The starting design is an antibody Fv against an acyl carrier protein from Burkholderiales. All structures and binding effects here come from computation rather than measurement.

Target: MEYQTRVIQLVTEALQTAKTVTPSKLLVEELGFDSIGLLELMASVEDEFDMIVTLDEARAIRSVQQLIDAVRRHLATLVAPQAAGGAHVFAG

Starting design: VH: EVQLQQSGPDLVKPGASVKISCKTSGYTFTRSSIHWVKQSHGKSLEWIGGIEALYDDTSYNQKFKDKATMTVDKSSSTGYMELRSLTSEDSAVYYCTRDGYNRAAKEIEEYWGQGTLVTVSS VL: DIQMTQTTSSLSASLGDRVTITCSASQGIINLLNWYQQKPDGTVKLLIYYASSLHSGVPSRFSGSGSGTDYSLTISNLEPEDIATYYCQQTYSEPSTFGGGTKLEIK

Co-folded model of the target and the binder:
């Protein structure tokens, strides 16, 4: 499954309602996430993609597309090897 | 077994209104949306809009915002769509769907009603 | 609005054939694409969601693939009950839109 589609599925799983999840929708204003729901969503994204989302990053993520973009940026760091040739252990 | 039962066909006059019902039976989604779809004879499907059943939040295709009104009666698991100011261009089969996310199975579940024929005749 | 295009409106095939139906979007839709079957009696069923996820109860001879703007539905062993019209639908942006349909006939 494409990572973008998987993010859509994770948002859908975390919703309190059955609203259609589209990339342009705002997580709070349009999809109705509250503070607890957002924390649970970010935890599920962190678990799925083995990434860390700080509270400041979570606050900056307003739309589903911005969440997709955050995952894309994380995945891009995994395929960009270090020029020094040393092992790059990702945080975890 | 999940079933969506729509109200029967309507023959109506131009300028009138019609209200179509869509009742869910069997497995009930506690969190579901009802969507309405139009199919004119020999043509493709058009999304009219959707209504989220818990809080009655609606989203309409702009093309239909002045034509259709969607509502839900949660106690009877029934959705409604009223079409107003009917013209011959509104003659079509109208489908309802009900969808939701099954968290245990991690799957989308979506079911369609049998369709309701609306014929507008002058 | 995103336009969904099924360039083949009608397709004939023999029982047991492998059939591929295509669908293209006017822009990328990140696999937010459904496939539907509409039987001649008007019954509509979801077959595939997220471009490739099989809806519950759908036979495994149905599969979906694609990415970006180009998507396909494949029926690997055509059976008599597969006589239907097949529609794609994008759920990437509102309004959700459907392809024009591909009518499948069996000879």
């Amino acid at each position: 499954m494409e990572y973008q589609t998987r993010v859509i599925q994770l948002v859908t799983e975390a919703l309190q309602t059955a609203k259609t999840v589209t990339p342009s929708k705002l997580l709070v204003e349009e999809l109705g996430f509250d503070s607890i729901g957002l924390l649970e969503l970010m935890a599920s994204v962190e678990d799925e993609f083995d990434m860390i989302v700080t509270l400041d990053e979570a606050r900056a993520i307003r739309s589903v597309q911005q969440l997709i973009d955050a995952v894309r940026r994380h995945l891009a760091t995994l395929v960009a090897p270090q020029a020094a040739g040393g092992a790059h252990v990702f945080a975890g | 077994e999940v079933q969506l039962q729509q109200s029967g066909p309507d023959l109506v006059k131009p300028g009138a209104s019609v209200k179509i019902s869509c009742k869910t039976s069997g497995y009930t989604f506690t969190r579901s949306s009802i969507h309405w779809v139009k199919q004119s004879h020999g043509k493709s499907l058009e999304w009219i809009g959707g209504i989220e059943a818990l809080y009655d939040d609606t989203s309409y295709n702009q093309k239909f915002k002045d034509k259709a009104t969607m509502t839900v009666d949660k106690s009877s698991s029934t959705g409604y769509m009223e079409l107003r100011s009917l013209t011959s261009e509104d003659s079509a089969v109208y489908y309802c769907t009900r969808d939701g996310y099954n968290r245990a199975a991690k799957e989308i579940e979506e079911y369609w009603g049998q369709g309701t024929l609306v014929t507008v005749s002058s | 609005d995103i336009q969904m295009t099924q360039t083949t409106s009608s397709l004939s095939a023999s029982l047991g054939d492998r059939v591929t139906i295509t669908c293209s979007a006017s822009q990328g839709i990140i696999n937010l694409l459904n496939w539907y079957q509409q039987k001649p009696d008007g019954t509509v069923k979801l077959l595939i969601y997220y471009a490739s996820s099989l809806h519950s109860g759908v036979p495994s001879r149905f599969s979906g693939s694609g990415s970006g703007t180009d998507y396909s539905l494949t029926i690997s062993n055509l059976e008599p009950e597969d006589i239907a019209t097949y529609y794609c639908q994008q759920t990437y942006s509102e309004p959700s839109t459907f392809g024009g349909g591909t009518k499948l006939e069996i000879k």

Numbering is sequential along each chain. HC and LC mark the antibody's heavy and light chains, and unmarked residues belong to the target.

The HC cradles the target loop around Thr17, Ala18 and Lys19. HC Ser33 hydrogen-bonds to the Ala18 backbone, HC Asp57 forms a salt bridge with Lys19, and HC Tyr101 reaches the neighbouring helix. LC Ile30, LC Leu32 and LC Tyr50 cover that helix from Gln4 to Gln9, while LC Tyr92 rests on Pro23 and LC Glu94 pairs with Lys25. Each mutant is built from and compared with the best design so far, called the reference.

## Mutant 1

The edits are HC tyrosine 55 to lysine, HC tyrosine 101 to glutamine and HC lysine 106 to glycine. HC Tyr55 lies against Thr17, HC Tyr101 touches Thr12 and hydrogen-bonds to Gln9 and Glu13, and HC Lys106 grazes Gln9 and Glu13. For binding, the set is predicted to be beneficial, and it becomes the reference. HC Gln101 touches Thr12 and Glu13 without those hydrogen bonds, and HC Lys55 has no steady partner. The contacts don't explain the gain.

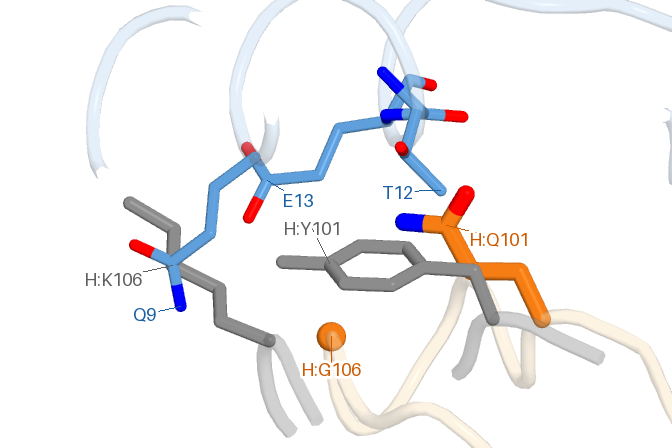
HC tyrosine 101 to glutamine and HC lysine 106 to glycine near Gln9, Thr12 and Glu13, with old side chains gray, new ones orange and target residues blue. Here and below, any dashes link polar atoms that lie close in one sampled model; the text goes by what most predictions agree on, which may be fewer bonds.

## Mutant 2

This changes HC serine 32 to proline, HC glutamine 101 to glycine and LC isoleucine 30 to valine. The originals respectively brush Ala18, touch Thr12 and Glu13, and meet Gln4 and Thr5. Predicted binding is greatly weakened relative to the reference. No reliable pose emerges. Proline and glycine may disturb the loop shapes, though no edit is isolated.

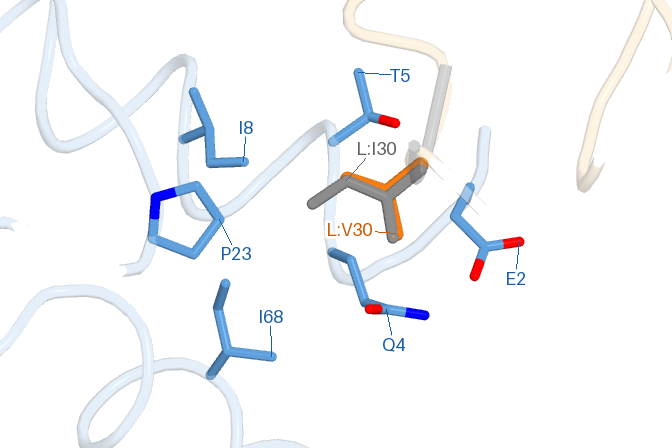
LC isoleucine 30 to valine, with Gln4, Thr5 and Ile8.

## Mutant 3

The sole edit is HC glutamate 52 to aspartate, in CDR-H2, where the glutamate rests against Thr17 and Lys19. The prediction is essentially no gain, no loss, so the reference stays. HC Asp52 touches only Thr17, suggesting that the extra reach matters little.

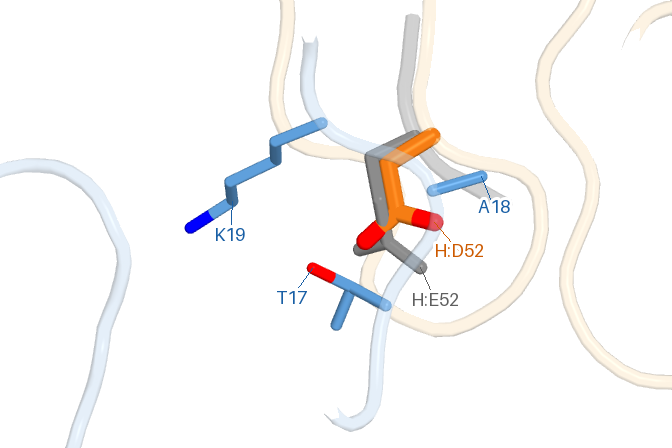
HC glutamate 52 to aspartate beside Thr17, Ala18 and Lys19.

## Mutant 4

HC glutamate 52 to aspartate now comes with LC asparagine 31 to aspartate and LC serine 93 to leucine. The old LC residues skim Glu2 and Thr5, and Thr22, respectively. The modelled complex appears far less stable than the reference. The pose shifts, and HC Asp52 gains a salt bridge to Lys19, but LC Ile30 loses its backbone hydrogen bond to Thr5. Since the HC edit alone is neutral, suspicion falls on the LC edits, perhaps the negative charge near Glu2.

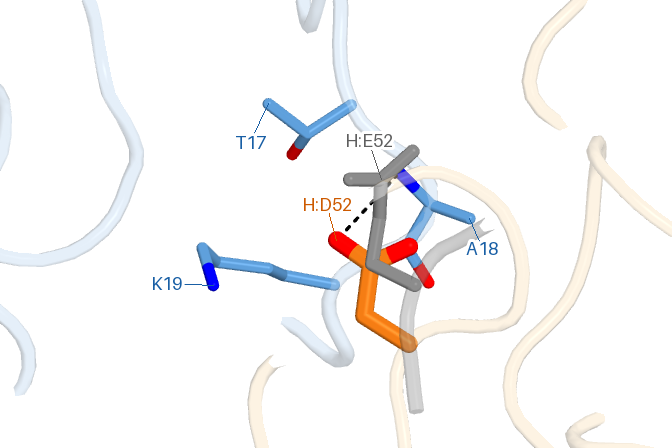
HC glutamate 52 to aspartate, with Thr17, Ala18 and Lys19.

## Mutant 5

Here the edits are HC serine 32 to leucine, HC leucine 54 to asparagine and LC tyrosine 92 to isoleucine. The serine grazes Ala18, the leucine covers Thr17 and the tyrosine lies on Pro23. Under these edits, predicted binding is much worse, with no dependable pose. Aromatic rings stack well on proline, so losing that pairing may contribute.

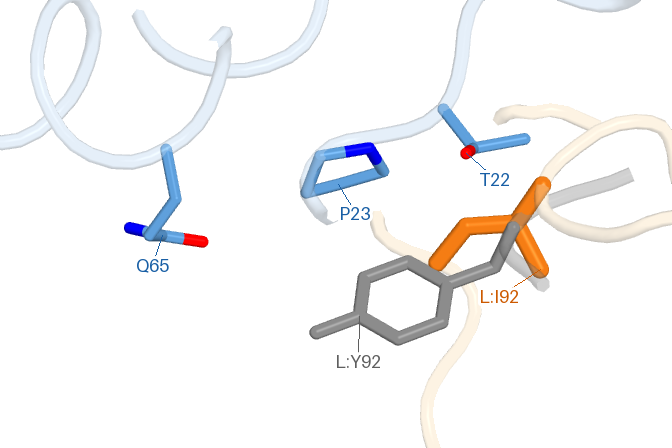
LC tyrosine 92 to isoleucine near Thr22, Pro23 and Gln65.

## Mutant 6

This combines HC glycine 100 to tyrosine, LC serine 93 to glycine and LC glutamate 94 to tryptophan. HC Gly100 has no steady contact, LC Ser93 brushes Thr22, and LC Glu94 pairs with Lys25. The combination is predicted to be strongly detrimental. Placement is uncertain, and either the missing charge or the added bulk could be responsible.

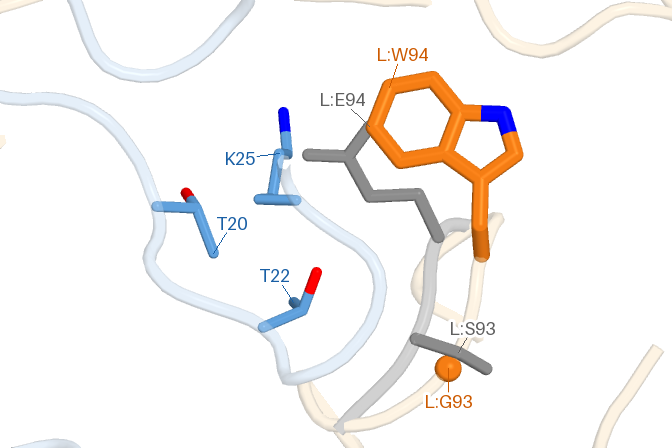
LC glutamate 94 to tryptophan and LC serine 93 to glycine, with Thr20, Thr22 and Lys25.

## Mutant 7

The edit is LC serine 96 to leucine, at a CDR-L3 position with no steady target contact. Predicted binding improves, making this the reference. LC Leu96 just reaches Thr20, while HC Gln101 slips off Glu13 and HC Arg31 loses a hydrogen bond to the Leu15 backbone. The larger nonpolar side chain plausibly fills space beside the threonine.

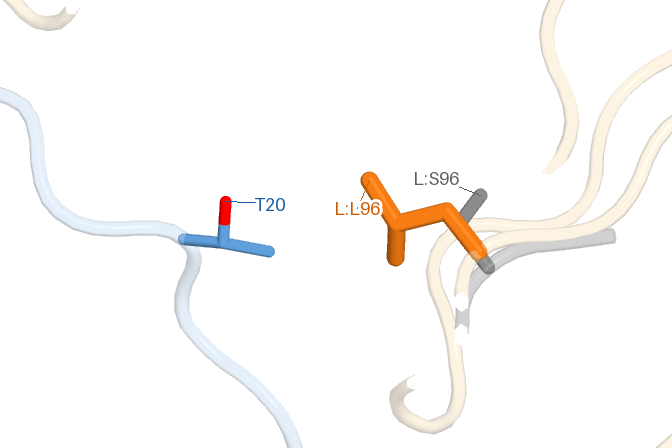
LC serine 96 to leucine beside Thr20.

## Mutant 8

LC glutamate 94 to arginine reverses the charge on the salt-bridge partner of Lys25. This one is dropped, as it is predicted to bind far worse. It yields no trustworthy pose, probably because an attractive pair becomes two positive charges.

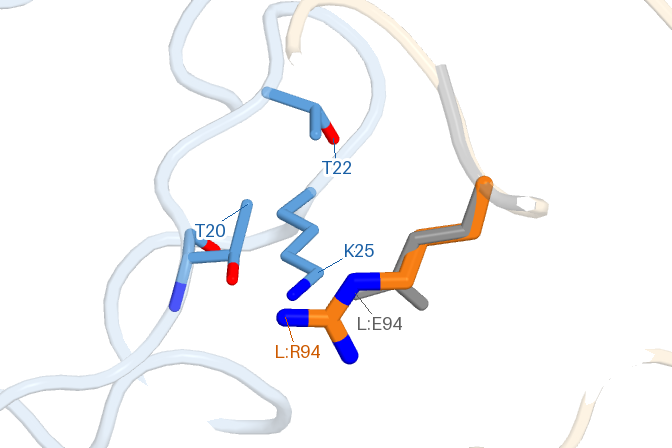
LC glutamate 94 to arginine, laid onto the earlier pose near Thr20, Thr22 and Lys25.

## Mutant 9

The edits are HC glycine 106 to alanine, LC asparagine 31 to tyrosine and LC tyrosine 50 to phenylalanine. The glycine skims Gln9 and Glu13, the asparagine skims Glu2 and Thr5, and the tyrosine covers Thr5 and Gln9. The modelled complex appears about as stable as the reference, which stays. LC Phe50 adds Met1 and Ile8, LC Tyr31 meets Glu2 and Gln4, and the HC Ala106 backbone bonds to Gln9. Lost hydrogen bonds from HC Ser33 to Ala18 and LC Ile30 to Thr5 may offset these gains.

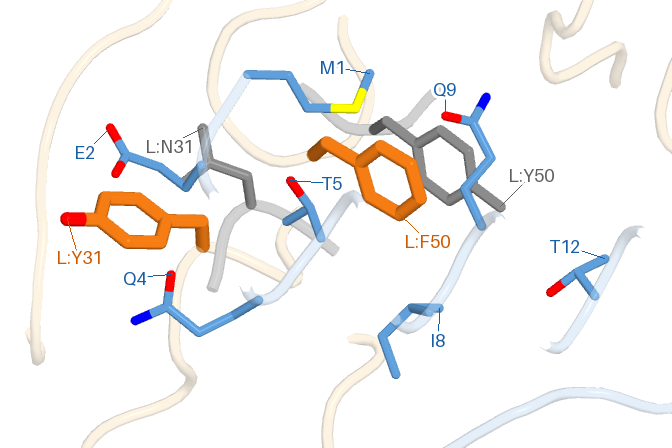
LC tyrosine 50 to phenylalanine and LC asparagine 31 to tyrosine, with Met1, Glu2, Gln4, Thr5, Ile8 and Gln9.

## Mutant 10

This takes HC arginine 31 to leucine, HC serine 32 to tyrosine and LC glutamate 94 to tyrosine. Both old HC residues graze Ala18, the arginine also Gln16, and the glutamate pairs with Lys25. Predicted binding is much worse. LC Tyr94 hydrogen-bonds to Lys25 and both new HC residues engage Ala18, but HC Ser33, HC Leu54 and HC Asp57 lose packing on the target loop. A neutral hydrogen bond may be a poor substitute for the salt bridge.

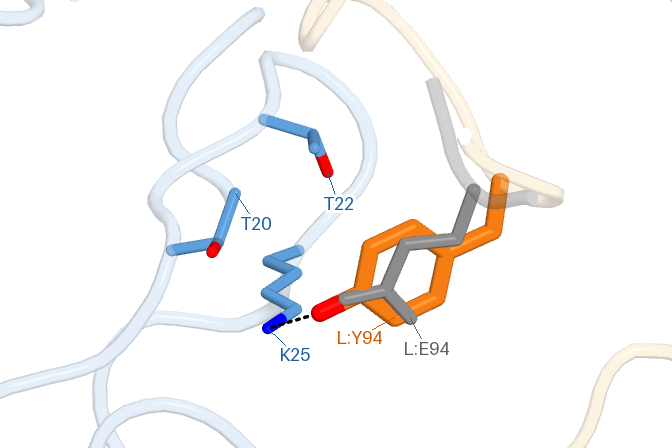
LC glutamate 94 to tyrosine near Thr20, Thr22 and Lys25.

## Mutant 11

The edits are HC histidine 35 to phenylalanine, HC aspartate 99 to proline and HC isoleucine 108 to leucine. The originals lightly touch Thr20, Ala18 and Thr12, respectively. The set is predicted to be detrimental. Of these, only HC Phe35 still grazes the target, and HC Ser33 and HC Asp57 lose packing on Ala18 and Lys19. Proline may distort the base of CDR-H3.

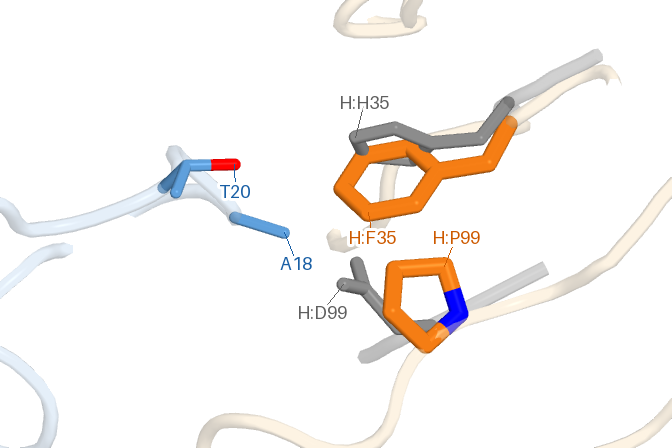
HC histidine 35 to phenylalanine and HC aspartate 99 to proline, with Ala18 and Thr20.

## Mutant 12

This changes LC leucine 32 to tyrosine, LC threonine 91 to asparagine and LC tyrosine 92 to asparagine. The leucine sits on Ile8, the threonine skims Thr20 through Thr22, and the tyrosine covers Pro23. Predicted binding weakens sharply. In a shifted pose, LC Tyr32 bonds to Gln65 and LC Asn92 to Ser24, while LC Ile30 leaves Gln4 and Thr5. The new polar contacts apparently cannot replace the original nonpolar fit.

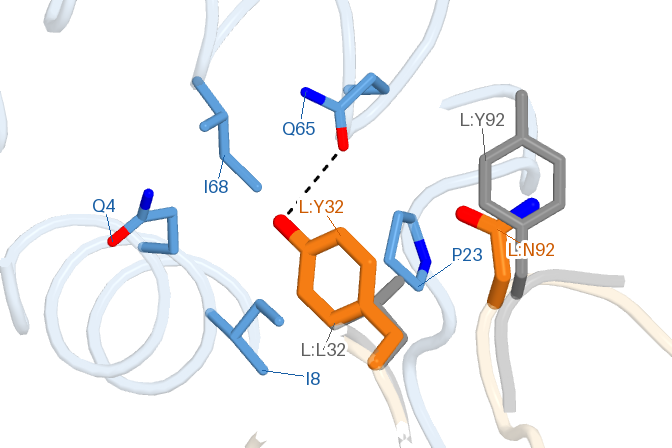
LC leucine 32 to tyrosine and LC tyrosine 92 to asparagine, with the old binder laid onto the new pose near Ile8, Pro23 and Gln65.

## Mutant 13

The edits are HC serine 32 to tryptophan, HC glutamine 101 to threonine and LC isoleucine 30 to threonine. The serine brushes Ala18, the glutamine now lacks steady contact, and the isoleucine meets Gln4 and Thr5. This mutant is dropped, with far poorer predicted binding. The new HC residues only graze the target, and LC Thr30 keeps Gln4 but loses the Thr5 hydrogen bond. That loss also occurs in neutral mutant 9, so it is unlikely to be the whole explanation.

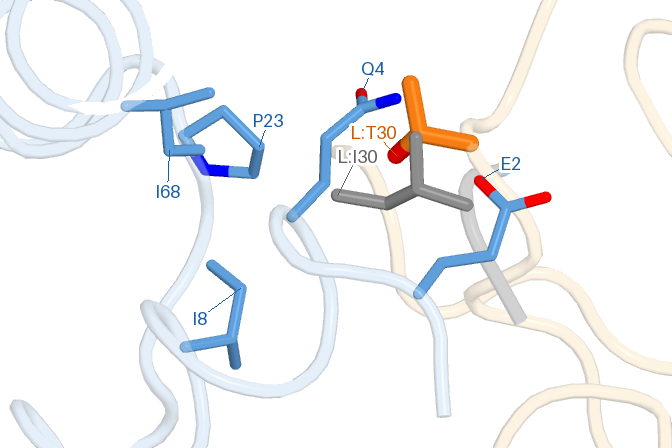
LC isoleucine 30 to threonine near Gln4, Ile8 and Pro23.

## Mutant 14

HC glutamate 52 to aspartate returns on the current reference, where the glutamate still touches Thr17 and Lys19. The modelled complex appears about as stable, and the edit is not kept. HC Asp52 retains both contacts this time, so either acid seems to fit.

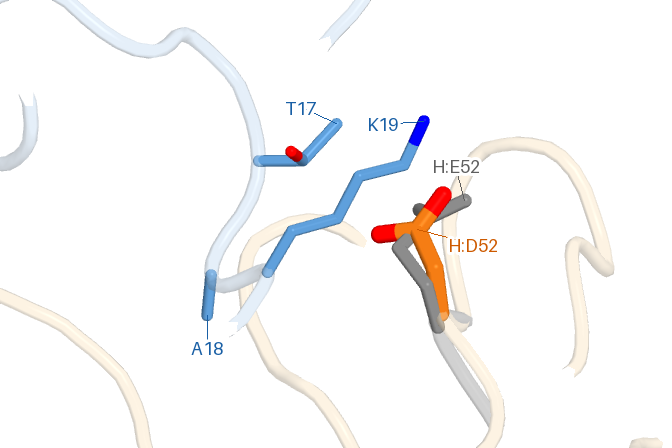
HC glutamate 52 to aspartate next to Thr17, Ala18 and Lys19.

## Mutant 15

The edit is HC glutamate 107 to arginine, at a CDR-H3 position with no steady target contact. Predicted binding is far worse, and no convincing pose forms. Direct contacts don't explain this, though the charge reversal might upset the loop's shape.

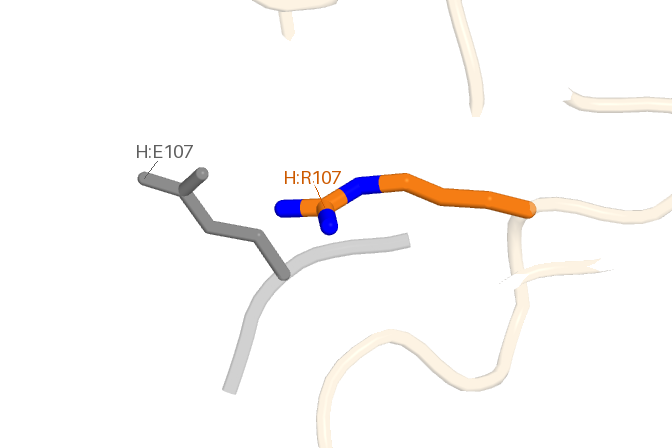
HC glutamate 107 to arginine, laid onto the earlier pose, with no target residue close enough to draw.

## Mutant 16

This combines HC aspartate 99 to tyrosine, HC glutamine 101 to tyrosine and LC asparagine 31 to glycine. The aspartate grazes Ala18, the glutamine has no steady partner, and the asparagine skims Glu2 and Thr5. The set is predicted to be beneficial and becomes the reference. HC Tyr99 packs against Ala18, the restored HC Tyr101 covers Thr12 and Glu13 and hydrogen-bonds to the latter, and LC Gly31 stays peripheral. The rings plausibly fill gaps, but none of the edits can be credited alone.

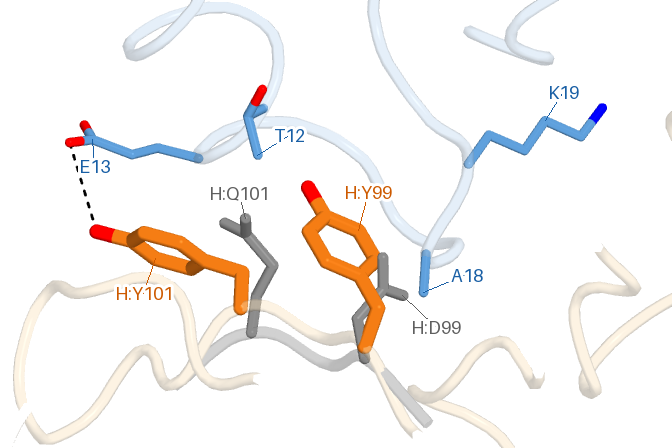
HC glutamine 101 to tyrosine and HC aspartate 99 to tyrosine, with Thr12, Glu13, Ala18 and Lys19.

## Mutant 17

The edits are HC serine 32 to glycine, LC isoleucine 30 to leucine and LC glutamate 94 to glycine. The originals respectively brush Ala18, meet Gln4 and Thr5, and pair with Lys25. Predicted binding weakens relative to the reference. LC Leu30 preserves its contacts, but the Lys25 salt bridge and the hydrogen bond from HC Tyr101 to Glu13 disappear, which likely contributes.

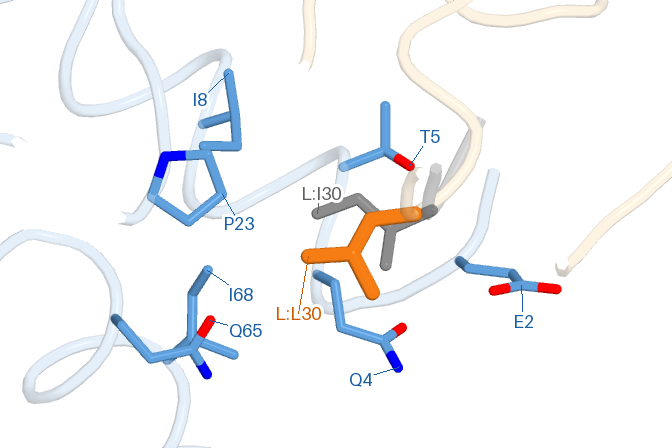
LC isoleucine 30 to leucine near Gln4, Thr5 and Ile8.

## Mutant 18

This takes HC tyrosine 99 to phenylalanine, LC tyrosine 50 to leucine and LC serine 93 to histidine. HC Tyr99 lies on Ala18, LC Tyr50 covers Met1, Thr5 and Gln9, and LC Ser93 grazes Thr22. The mutant is predicted to bind worse and is dropped. The replacements keep those partners, while HC Ile108 takes over Thr12 from HC Tyr101. The contacts leave the decline largely unexplained, though leucine may cover the helix less well than a ring.

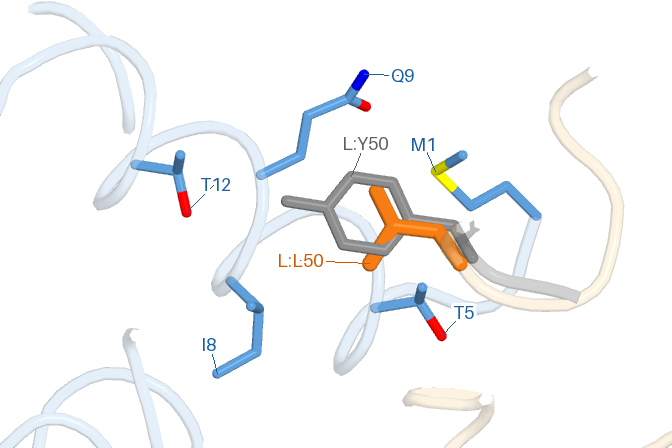
LC tyrosine 50 to leucine, with Met1, Thr5 and Gln9.

## What the target wants

The best design is mutant 16: VH: EVQLQQSGPDLVKPGASVKISCKTSGYTFTRSSIHWVKQSHGKSLEWIGGIEALKDDTSYNQKFKDKATMTVDKSSSTGYMELRSLTSEDSAVYYCTRYGYNRAAGEIEEYWGQGTLVTVSS VL: DIQMTQTTSSLSASLGDRVTITCSASQGIIGLLNWYQQKPDGTVKLLIYYASSLHSGVPSRFSGSGSGTDYSLTISNLEPEDIATYYCQQTYSEPLTFGGGTKLEIK

It differs from the start by HC Lys55, HC Gly106, HC Tyr99, LC Gly31 and LC Leu96. Its predicted binding is far better, and its modelled interface is confident.

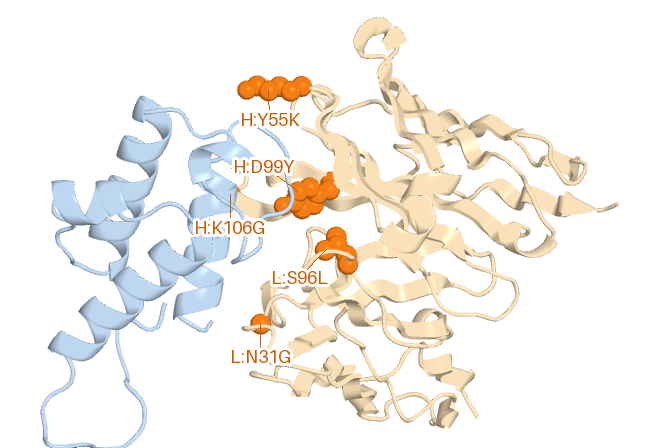
The final complex, with the target pale blue, the binder pale orange and side chains that differ from the start as orange spheres.

Along the target helix, the predictions favor nonpolar side chains at LC Ile30 and LC Leu32, against Gln4 and Ile8, and a ring at LC position 50. The best design also has HC Tyr101 over Thr12 and Glu13, although the start improves without it.

Along the target loop, they favor HC Ser33 and HC Tyr99 at Ala18, HC Leu54 at Thr17, HC Asp57 at Lys19 and LC Tyr92 on Pro23, with either acid at HC position 52. Single edits give the clearest support to LC Leu96 against Thr20 and LC Glu94 opposite Lys25.

The predictions argue against arginine at LC position 94 or HC position 107. Every mutant replacing HC Ser32 or LC Ile30 also fares worse, though always alongside other edits. New hydrogen bonds are no reason to accept a design that gives up the established pose.